The binder covers a patch of ferrous iron transport protein A from Actinomycetota that is mostly loop, with short pieces of helix and strand, and that mixes charged and nonpolar side chains. The binder is a nanobody, numbered sequentially along its chain rather than by an antibody scheme. All structures and outcomes here are computed predictions, plausible but untested.

Target sequence: MGPRHGQGKHSAGRRNSEVVRLGDLKPGTTGTIQRLSCNRRLRRRLMNMGVVAGTPFEIERVAPLGDPVELKLKDFHLTLRNEEAGDIWVEVDDE

Starting nanobody, the initial working design: QVKLEESGGGLVQAGGSLRLSCAASERLSDSSAVAWFRQAPGAEREFVAVIILFTGNTYYADSVKGRFTISRDNAKVTVYLQMNNLKREDTAVYFCAVQIRYARLRSEESYDYWGQGTQVTVSS

Predicted structure:
Amino acid sequence: MGPRHGQGKHSAGRRNSEVVRLGDLKPGTTGTIQRLSCNRRLRRRLMNMGVVAGTPFEIERVAPLGDPVELKLKDFHLTLRNEEAGDIWVEVDDE
Amino acid sequence: QVKLEESGGGLVQAGGSLRLSCAASERLSDSSAVAWFRQAPGAEREFVAVIILFTGNTYYADSVKGRFTISRDNAKVTVYLQMNNLKREDTAVYFCAVQIRYARLRSEESYDYWGQGTQVTVSS
């Protein structure tokens, strides 16, 4: 059960409409991991590396064909296949 | 490469409705976000609405929430802006824009391709 949170009125609970797929982002984009909807193997790998909801990231590089995607986390770099990155949902930093 | 053409602008009385269309020269990828921006005379261009093509999720500027609806066709070649209950302050040139891969959804500098604009004039 996740925390109920809202500035002012809390009308809709989760607002999934504001999250996007990691795999669709441009290089240089920064944000925060929101949800790991990937398969068990990838999820285990990410969790073992400390990648969970709330983890900040930056997209460093996207190969010309969109695969792979390279991202920077606090203390390390991670390379994901496009399919893997498409199953990770994030919130992009706003201005 | 991608060319965008807006249409559907015109003169409308306050309280009326208008539907804008943005036709892309080719099918847009699911990794794209398509937005409408507008620029009133003497003002800076401002964000109006955006749609994420993969999910269909939408965001709106506070000034248009509840009155405007952005949508797309199934072929992802045309994006629409349905504008209801129009007000004088909605008078502007409306621009369609797309970012092929996205970053900040509301920031005009994140958009790669722009249309030429279509005029919407709301009379009192």

Mutations are always in the binder, and residues of the target are marked as such.

## Trial 1: R101I and S107Q

Are R101I and S107Q, both in CDR3, worth making?

Prediction: Probably not; binding is expected to fall. R101 hydrogen-bonds to the backbone of target G23 and L25 and lies against target K26 and V62, while S107 only grazes target E95. The variant has no reliable pose. Isoleucine cannot form those side-chain bonds, making R101I the likelier cause, though neither mutation is tested alone.

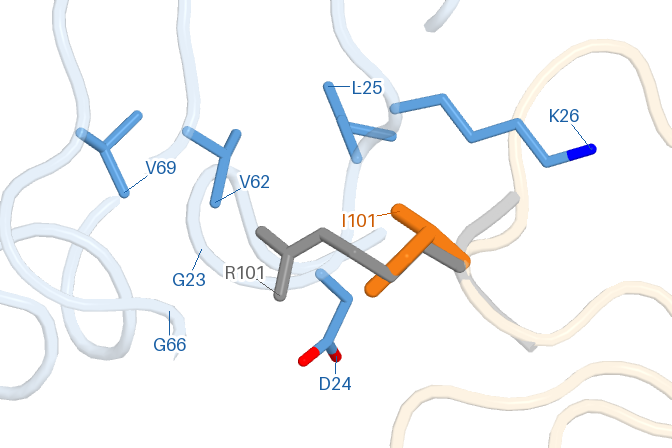
R101I near target G23, L25, K26 and V62, with the old side chain gray, the new one orange and target residues blue. Throughout, dashed lines are the polar contacts of just the one model drawn; the description keeps to bonds found in a majority of the models.

## Trial 2: S31H

Does S31H, in CDR1, gain or lose affinity?

Prediction: It gains a great deal. Serine rests against target D24 and hydrogen-bonds to it. Histidine does both and adds a bond to the backbone of target G23, so its longer reach probably explains the gain. S31H enters the working design.

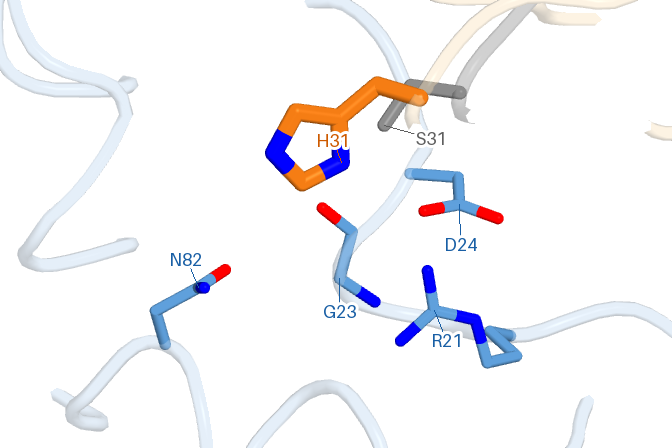
S31H beside target G23 and D24.

## Trial 3: Y102G

Would Y102G, in CDR3, strengthen the grip?

Prediction: No, the modelled grip is far weaker. Y102 packs against target V20, D24 and L25, hydrogen-bonds to target D24, and pairs its backbone with that of target D24 and K26. With glycine, no dependable pose emerges. Removing the side chain presumably strips away the packing and loosens the paired backbone.

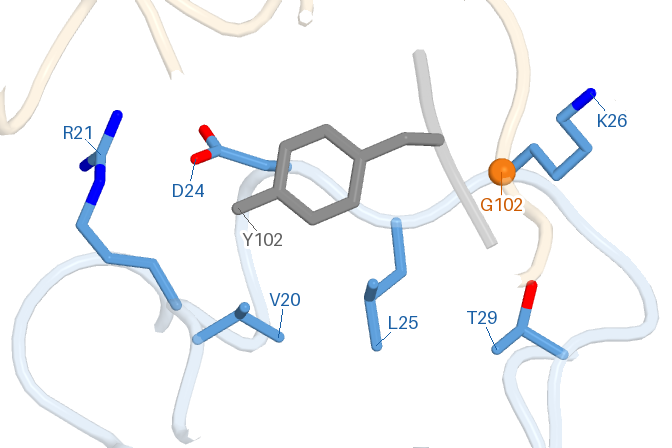
Y102G near target V20, D24, L25 and K26.

## Trial 4: Y59F, R101L and D112N

If Y59F, R101L and D112N were made, would binding suffer?

Prediction: Yes, severely, and the placement becomes uncertain. Y59 in CDR2 hydrogen-bonds to the backbone of target V19, R101 to that of target G23 and L25, and D112 in CDR3 forms a salt bridge with target K26. Each mutation removes a hydroxyl or a charge, so any could contribute.

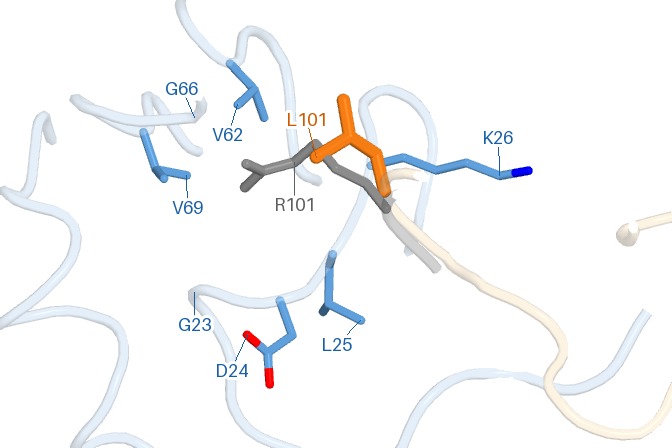
R101L near target G23, L25 and V62.

## Trial 5: H31K and F54E

How should H31K with F54E rank against the working design?

Prediction: Far below it. H31 bonds to target G23 and D24, and F54 in CDR2 leans on target R21. Lysine near aspartate and glutamate near arginine look complementary, yet the model finds no convincing pose. Matching charges may not make up for a lost fit.

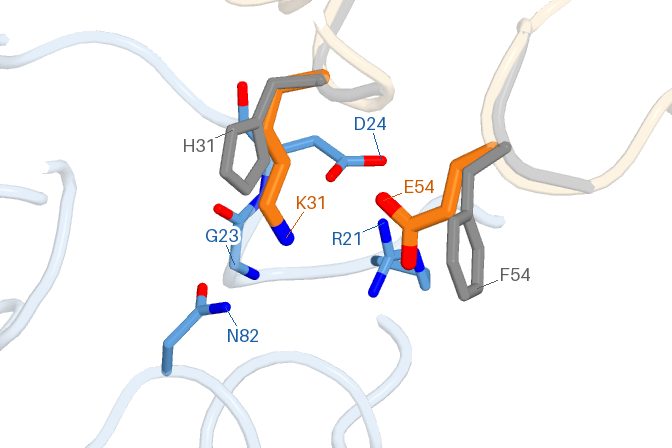
H31K and F54E near target R21, G23 and D24.

## Trial 6: Y102R, R104H and D112Y

Is it worth combining Y102R, R104H and D112Y in CDR3?

Prediction: Probably not; a steep fall in binding is computed. R104 and D112 form salt bridges with target E95 and K26, respectively, and neither replacement carries a dependable charge. Y102R also introduces a charge beside nonpolar target V20 and L25. No trustworthy pose remains to separate these effects.

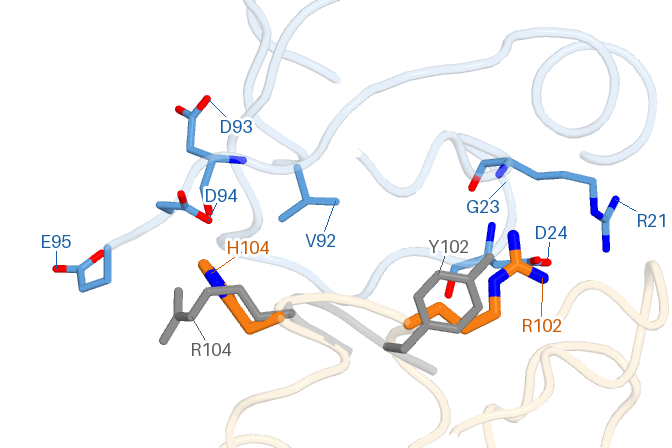
Y102R and R104H near target D24, D94 and E95.

## Trial 7: D30Y, I52H and N57Y

Do D30Y, I52H and N57Y together gain or lose affinity?

Prediction: They lose heavily, with no settled pose. D30 in CDR1 and I52 in CDR2 only brush target D24, as N57 does target W89. Such slight contacts do not explain the loss; the new rings may crowd the interface or reshape the loops.

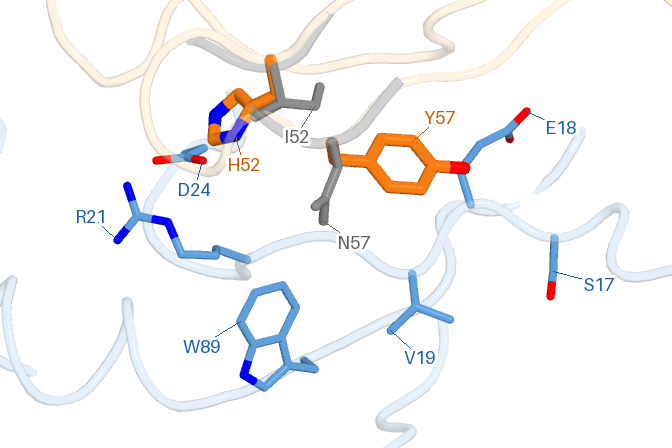
I52H and N57Y near target V19, D24 and W89.

## Trial 8: I52Y, A103L and S110R

Would I52Y, A103L and S110R tighten the hold?

Prediction: No, the computed hold weakens greatly and the pose is unclear. I52 skims target D24. In CDR3, A103 sits against target K26 and T29, and S110 makes a backbone hydrogen bond to that lysine. All three replacements are larger, and arginine could repel target K26, but the cause is unresolved.

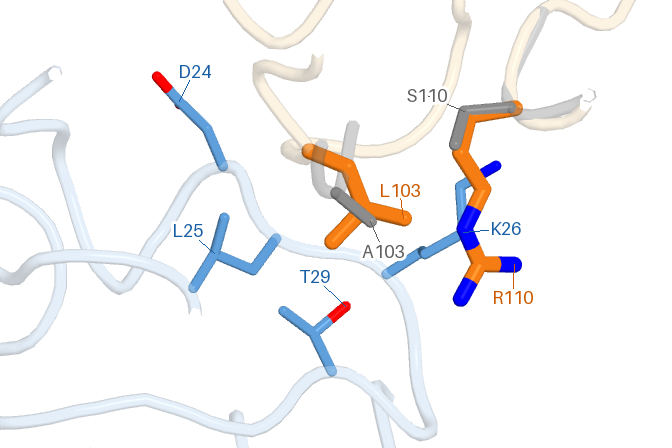
A103L and S110R near target K26 and T29.

## Trial 9: I52T and Y102G

Would binding suffer under I52T and Y102G?

Prediction: Yes, badly, leaving no credible pose. I52 makes little contact, whereas Y102 covers target V20, D24 and L25. Y102G alone already produces a large predicted loss, so this says little about threonine except that it offers no rescue.

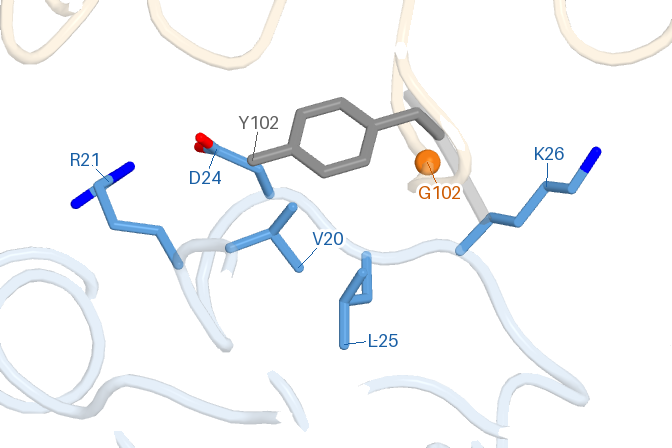
Y102G beside target V20, D24 and L25.

## Trial 10: H31S, F54Y and Y102R

Where does a variant with H31S, F54Y and Y102R rank?

Prediction: Far below the working design, without a reliable placement. H31S gives up the histidine that reaches target G23, F54Y adds a hydroxyl near target R21, and Y102R puts a charge by target V20 and L25. Undoing the favorable S31H probably contributes, but the other shares are unknown.

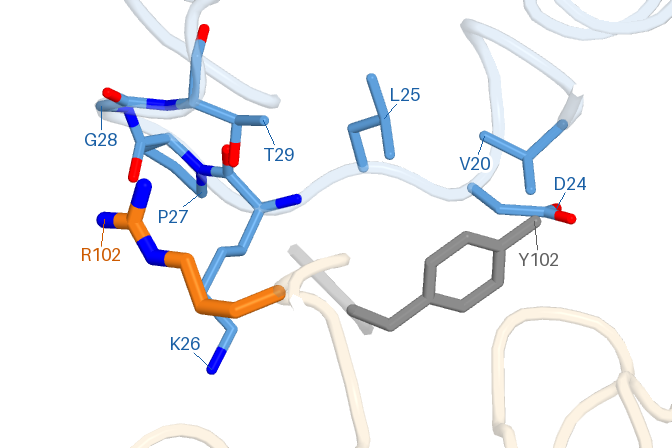
Y102R near target V20, L25 and K26.

## Trial 11: H31L, F54H and S110Q

Are H31L, F54H and S110Q worthwhile?

Prediction: Probably not; binding is expected to drop sharply. Leucine cannot reproduce the side-chain hydrogen bonding of H31 around target G23 and D24. The other mutations alter the ring against target R21 and the residue bonded to target K26. With no secure pose, H31L is only a plausible suspect.

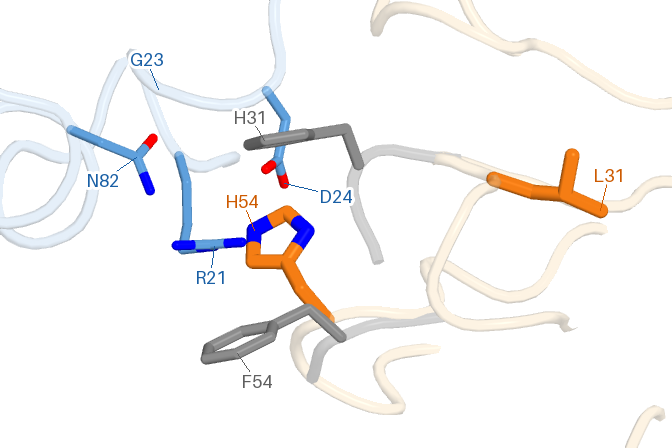
H31L and F54H near target R21, G23 and D24.

## Trial 12: Y59P and R104G

Does affinity rise or fall with Y59P and R104G?

Prediction: It falls. Proline packs against target S17 and E18 but lacks tyrosine's bond to target V19. Glycine gives up the salt bridge to target E95 and merely grazes target V92 and D94. The binder shifts, gaining packing through I52 and F54 but losing hydrogen bonds from H31 to target G23 and from Y102 to target D24. The extra packing apparently fails to compensate.

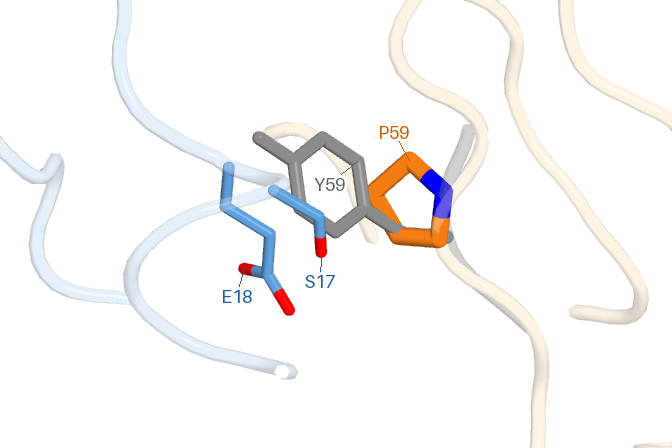
Y59P beside target S17 and E18.

## Trial 13: F54L and L105R

Would F54L and L105R make the grip firmer?

Prediction: No, the predicted grip is much looser. F54 rests on target R21, and L105 in CDR3 on target E18. Arginine might in principle pair with that glutamate, but no well-defined pose results, and the contacts do not show which mutation is responsible.

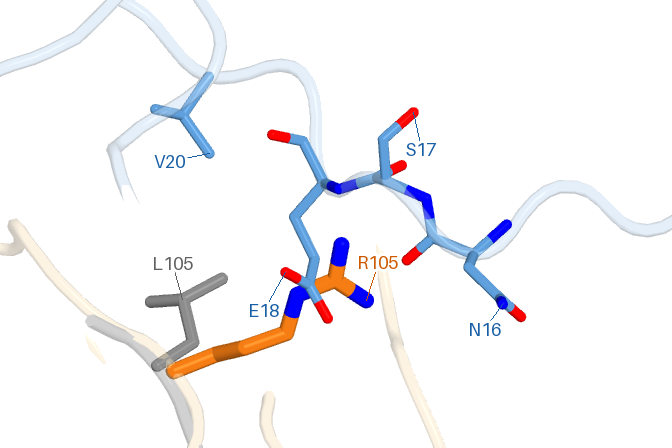
L105R near target E18 and V20.

## Trial 14: F54S and Y102I

Would F54S and Y102I harm binding?

Prediction: No, modelled binding improves. S54 trades packing on target R21 for a hydrogen bond to target D24. I102 drops tyrosine's side-chain bond to that aspartate but retains the backbone pairing and the packing on target V20, D24 and L25. Contacts from A103 to target T29 and S110 to target K26 are lost. The pair may divide the work well, one polar and one nonpolar, and both join the working design.

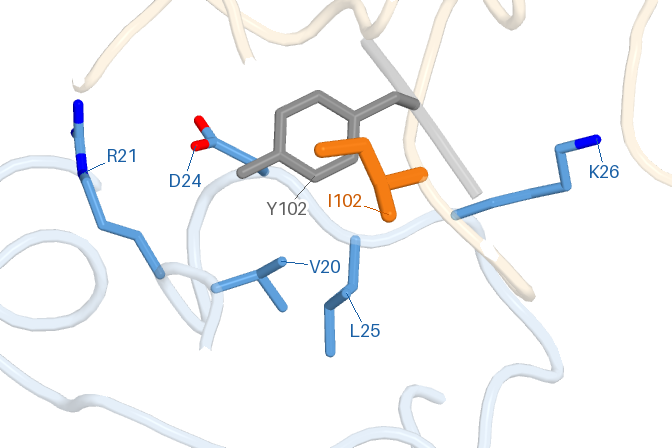
Y102I beside target V20, D24, L25 and K26.

## Trial 15: N57Q, R101H and I102R

How do N57Q, R101H and I102R together rank?

Prediction: Far below the working design, with the pose in doubt. N57 hardly meets target V19 and W89. Histidine at 101 is probably too short to bond as arginine does with target G23 and L25, and I102R puts a charge against target V20 and L25. Either could be costly.

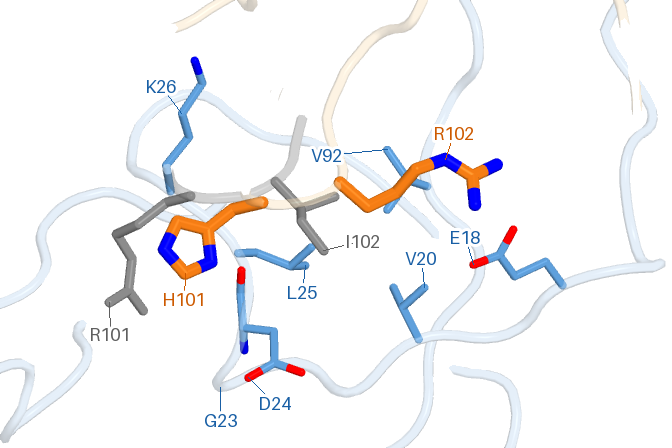
R101H and I102R near target V20, G23 and L25.

## Trial 16: I102Y

Is I102Y worth making?

Prediction: Probably not; weaker binding is expected. Tyrosine regains its hydrogen bond to target D24, and contacts from A103, R104 and S110 return, while Y59 loses its bond to target V19. The contacts alone do not explain the decline, but this single mutation shows that the model prefers isoleucine when S54 is present.

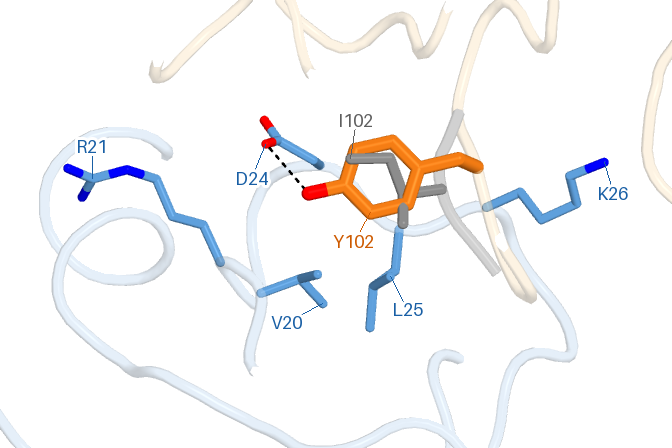
I102Y beside target V20, D24 and L25.

## Trial 17: A103S

Does A103S gain or lose affinity?

Prediction: Neither; computed affinity is about the same. Alanine lightly touches target T29 and V92, while serine packs against target K26 and T29. Its hydroxyl finds no hydrogen bond with the target, and the working design keeps alanine.

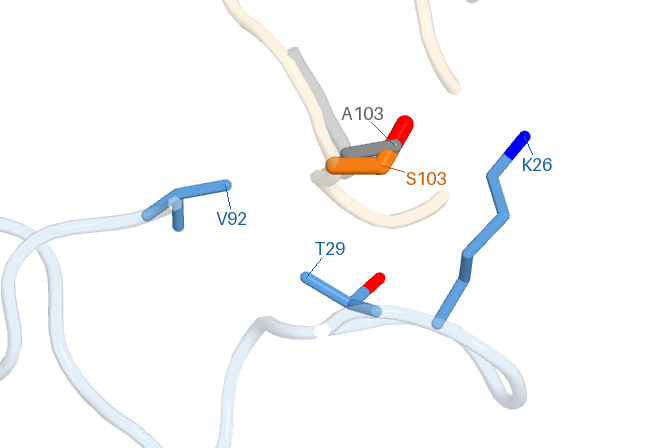
A103S near target K26, T29 and V92.

## Trial 18: I52L, T55S and A103S

Would I52L, T55S and A103S strengthen the grip?

Prediction: Yes, the modelled grip is stronger. In CDR2, L52 packs on target V20 as isoleucine does, and S55 stays against target W89 while losing threonine's contact with target R21. S103 rests on target T29. A103S alone is neutral, which points to the CDR2 mutations or the combination, though the contacts give no clear reason. All three are carried forward.

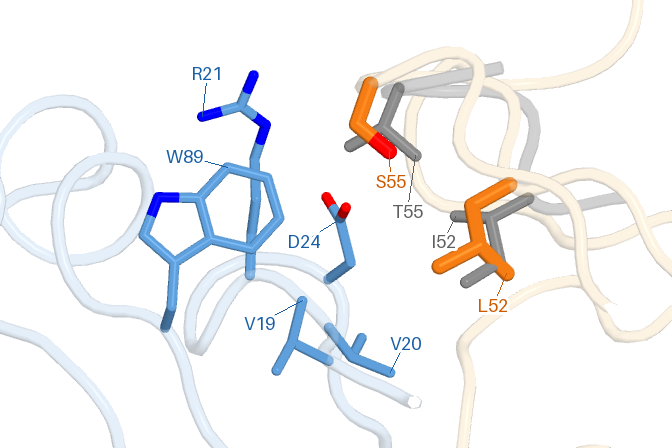
I52L and T55S near target V20, R21 and W89.

## Trial 19: S103Y

If S103Y were made, would binding suffer?

Prediction: No, it should hold roughly steady. Tyrosine extends the packing from target T29 to target G28, and R104 gains a bond to the backbone of target D93, but I102 stops packing on target D24. These shifts may cancel. The working design keeps serine.

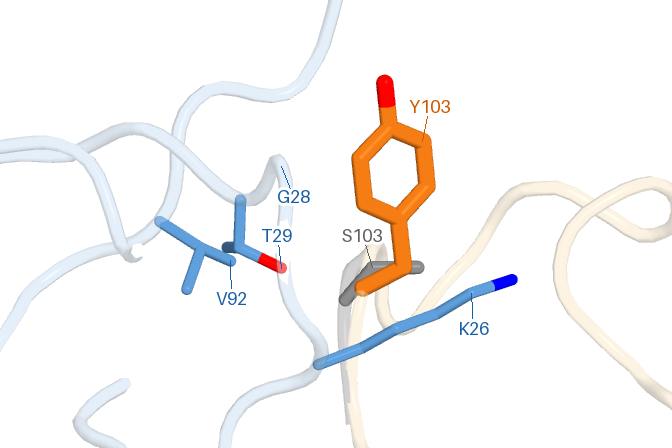
S103Y beside target G28 and T29.

## What this target wants

The best design comes from trial 18 and carries S31H, I52L, F54S, T55S, Y102I and A103S. Its interface is confidently modelled, and it is predicted to bind far better than the starting nanobody.

Final sequence: QVKLEESGGGLVQAGGSLRLSCAASERLSDHSAVAWFRQAPGAEREFVAVILLSSGNTYYADSVKGRFTISRDNAKVTVYLQMNNLKREDTAVYFCAVQIRISRLRSEESYDYWGQGTQVTVSS

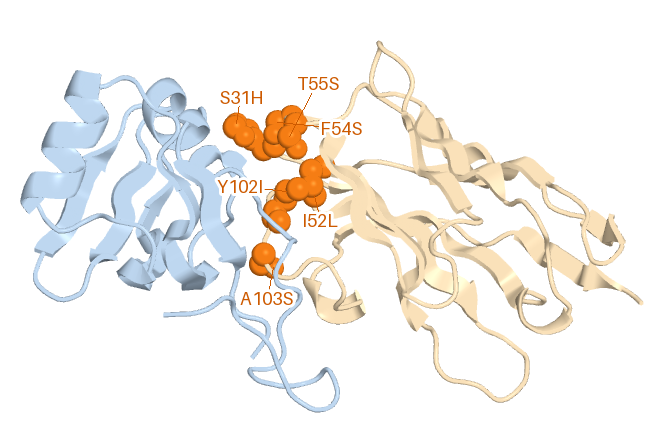
The final complex, with the target pale blue, the binder pale orange and side chains that differ from the start as orange spheres.

The predictions favor a binder built around the target stretch from V20 to K26. On the binder, they favor histidine at 31 to bond with target G23 and D24, and arginine at 101 to reach the backbone of target G23 and L25. Position 102 is best served by a substantial nonpolar side chain, here isoleucine, covering target V20 and L25 while its backbone pairs with target D24 and K26.

Around this core, the favored design has S54 hydrogen-bonding to target R21 and D24, L52 and L105 against target V20, and a small S55 against target W89. Y59 bonds to the backbone of target S17 and V19, and R106 forms a salt bridge with target E18, although it also lies near the like charge of target R15. Position 103 is tolerant, with alanine, serine and tyrosine giving similar predictions.

The predictions argue against glycine at 102 and, less directly because other mutations accompany them, against arginine there, replacing H31 or R101, and rings at 52. They give no support for adding a charge merely because an opposite one is nearby, or for judging a mutation by its added contacts alone.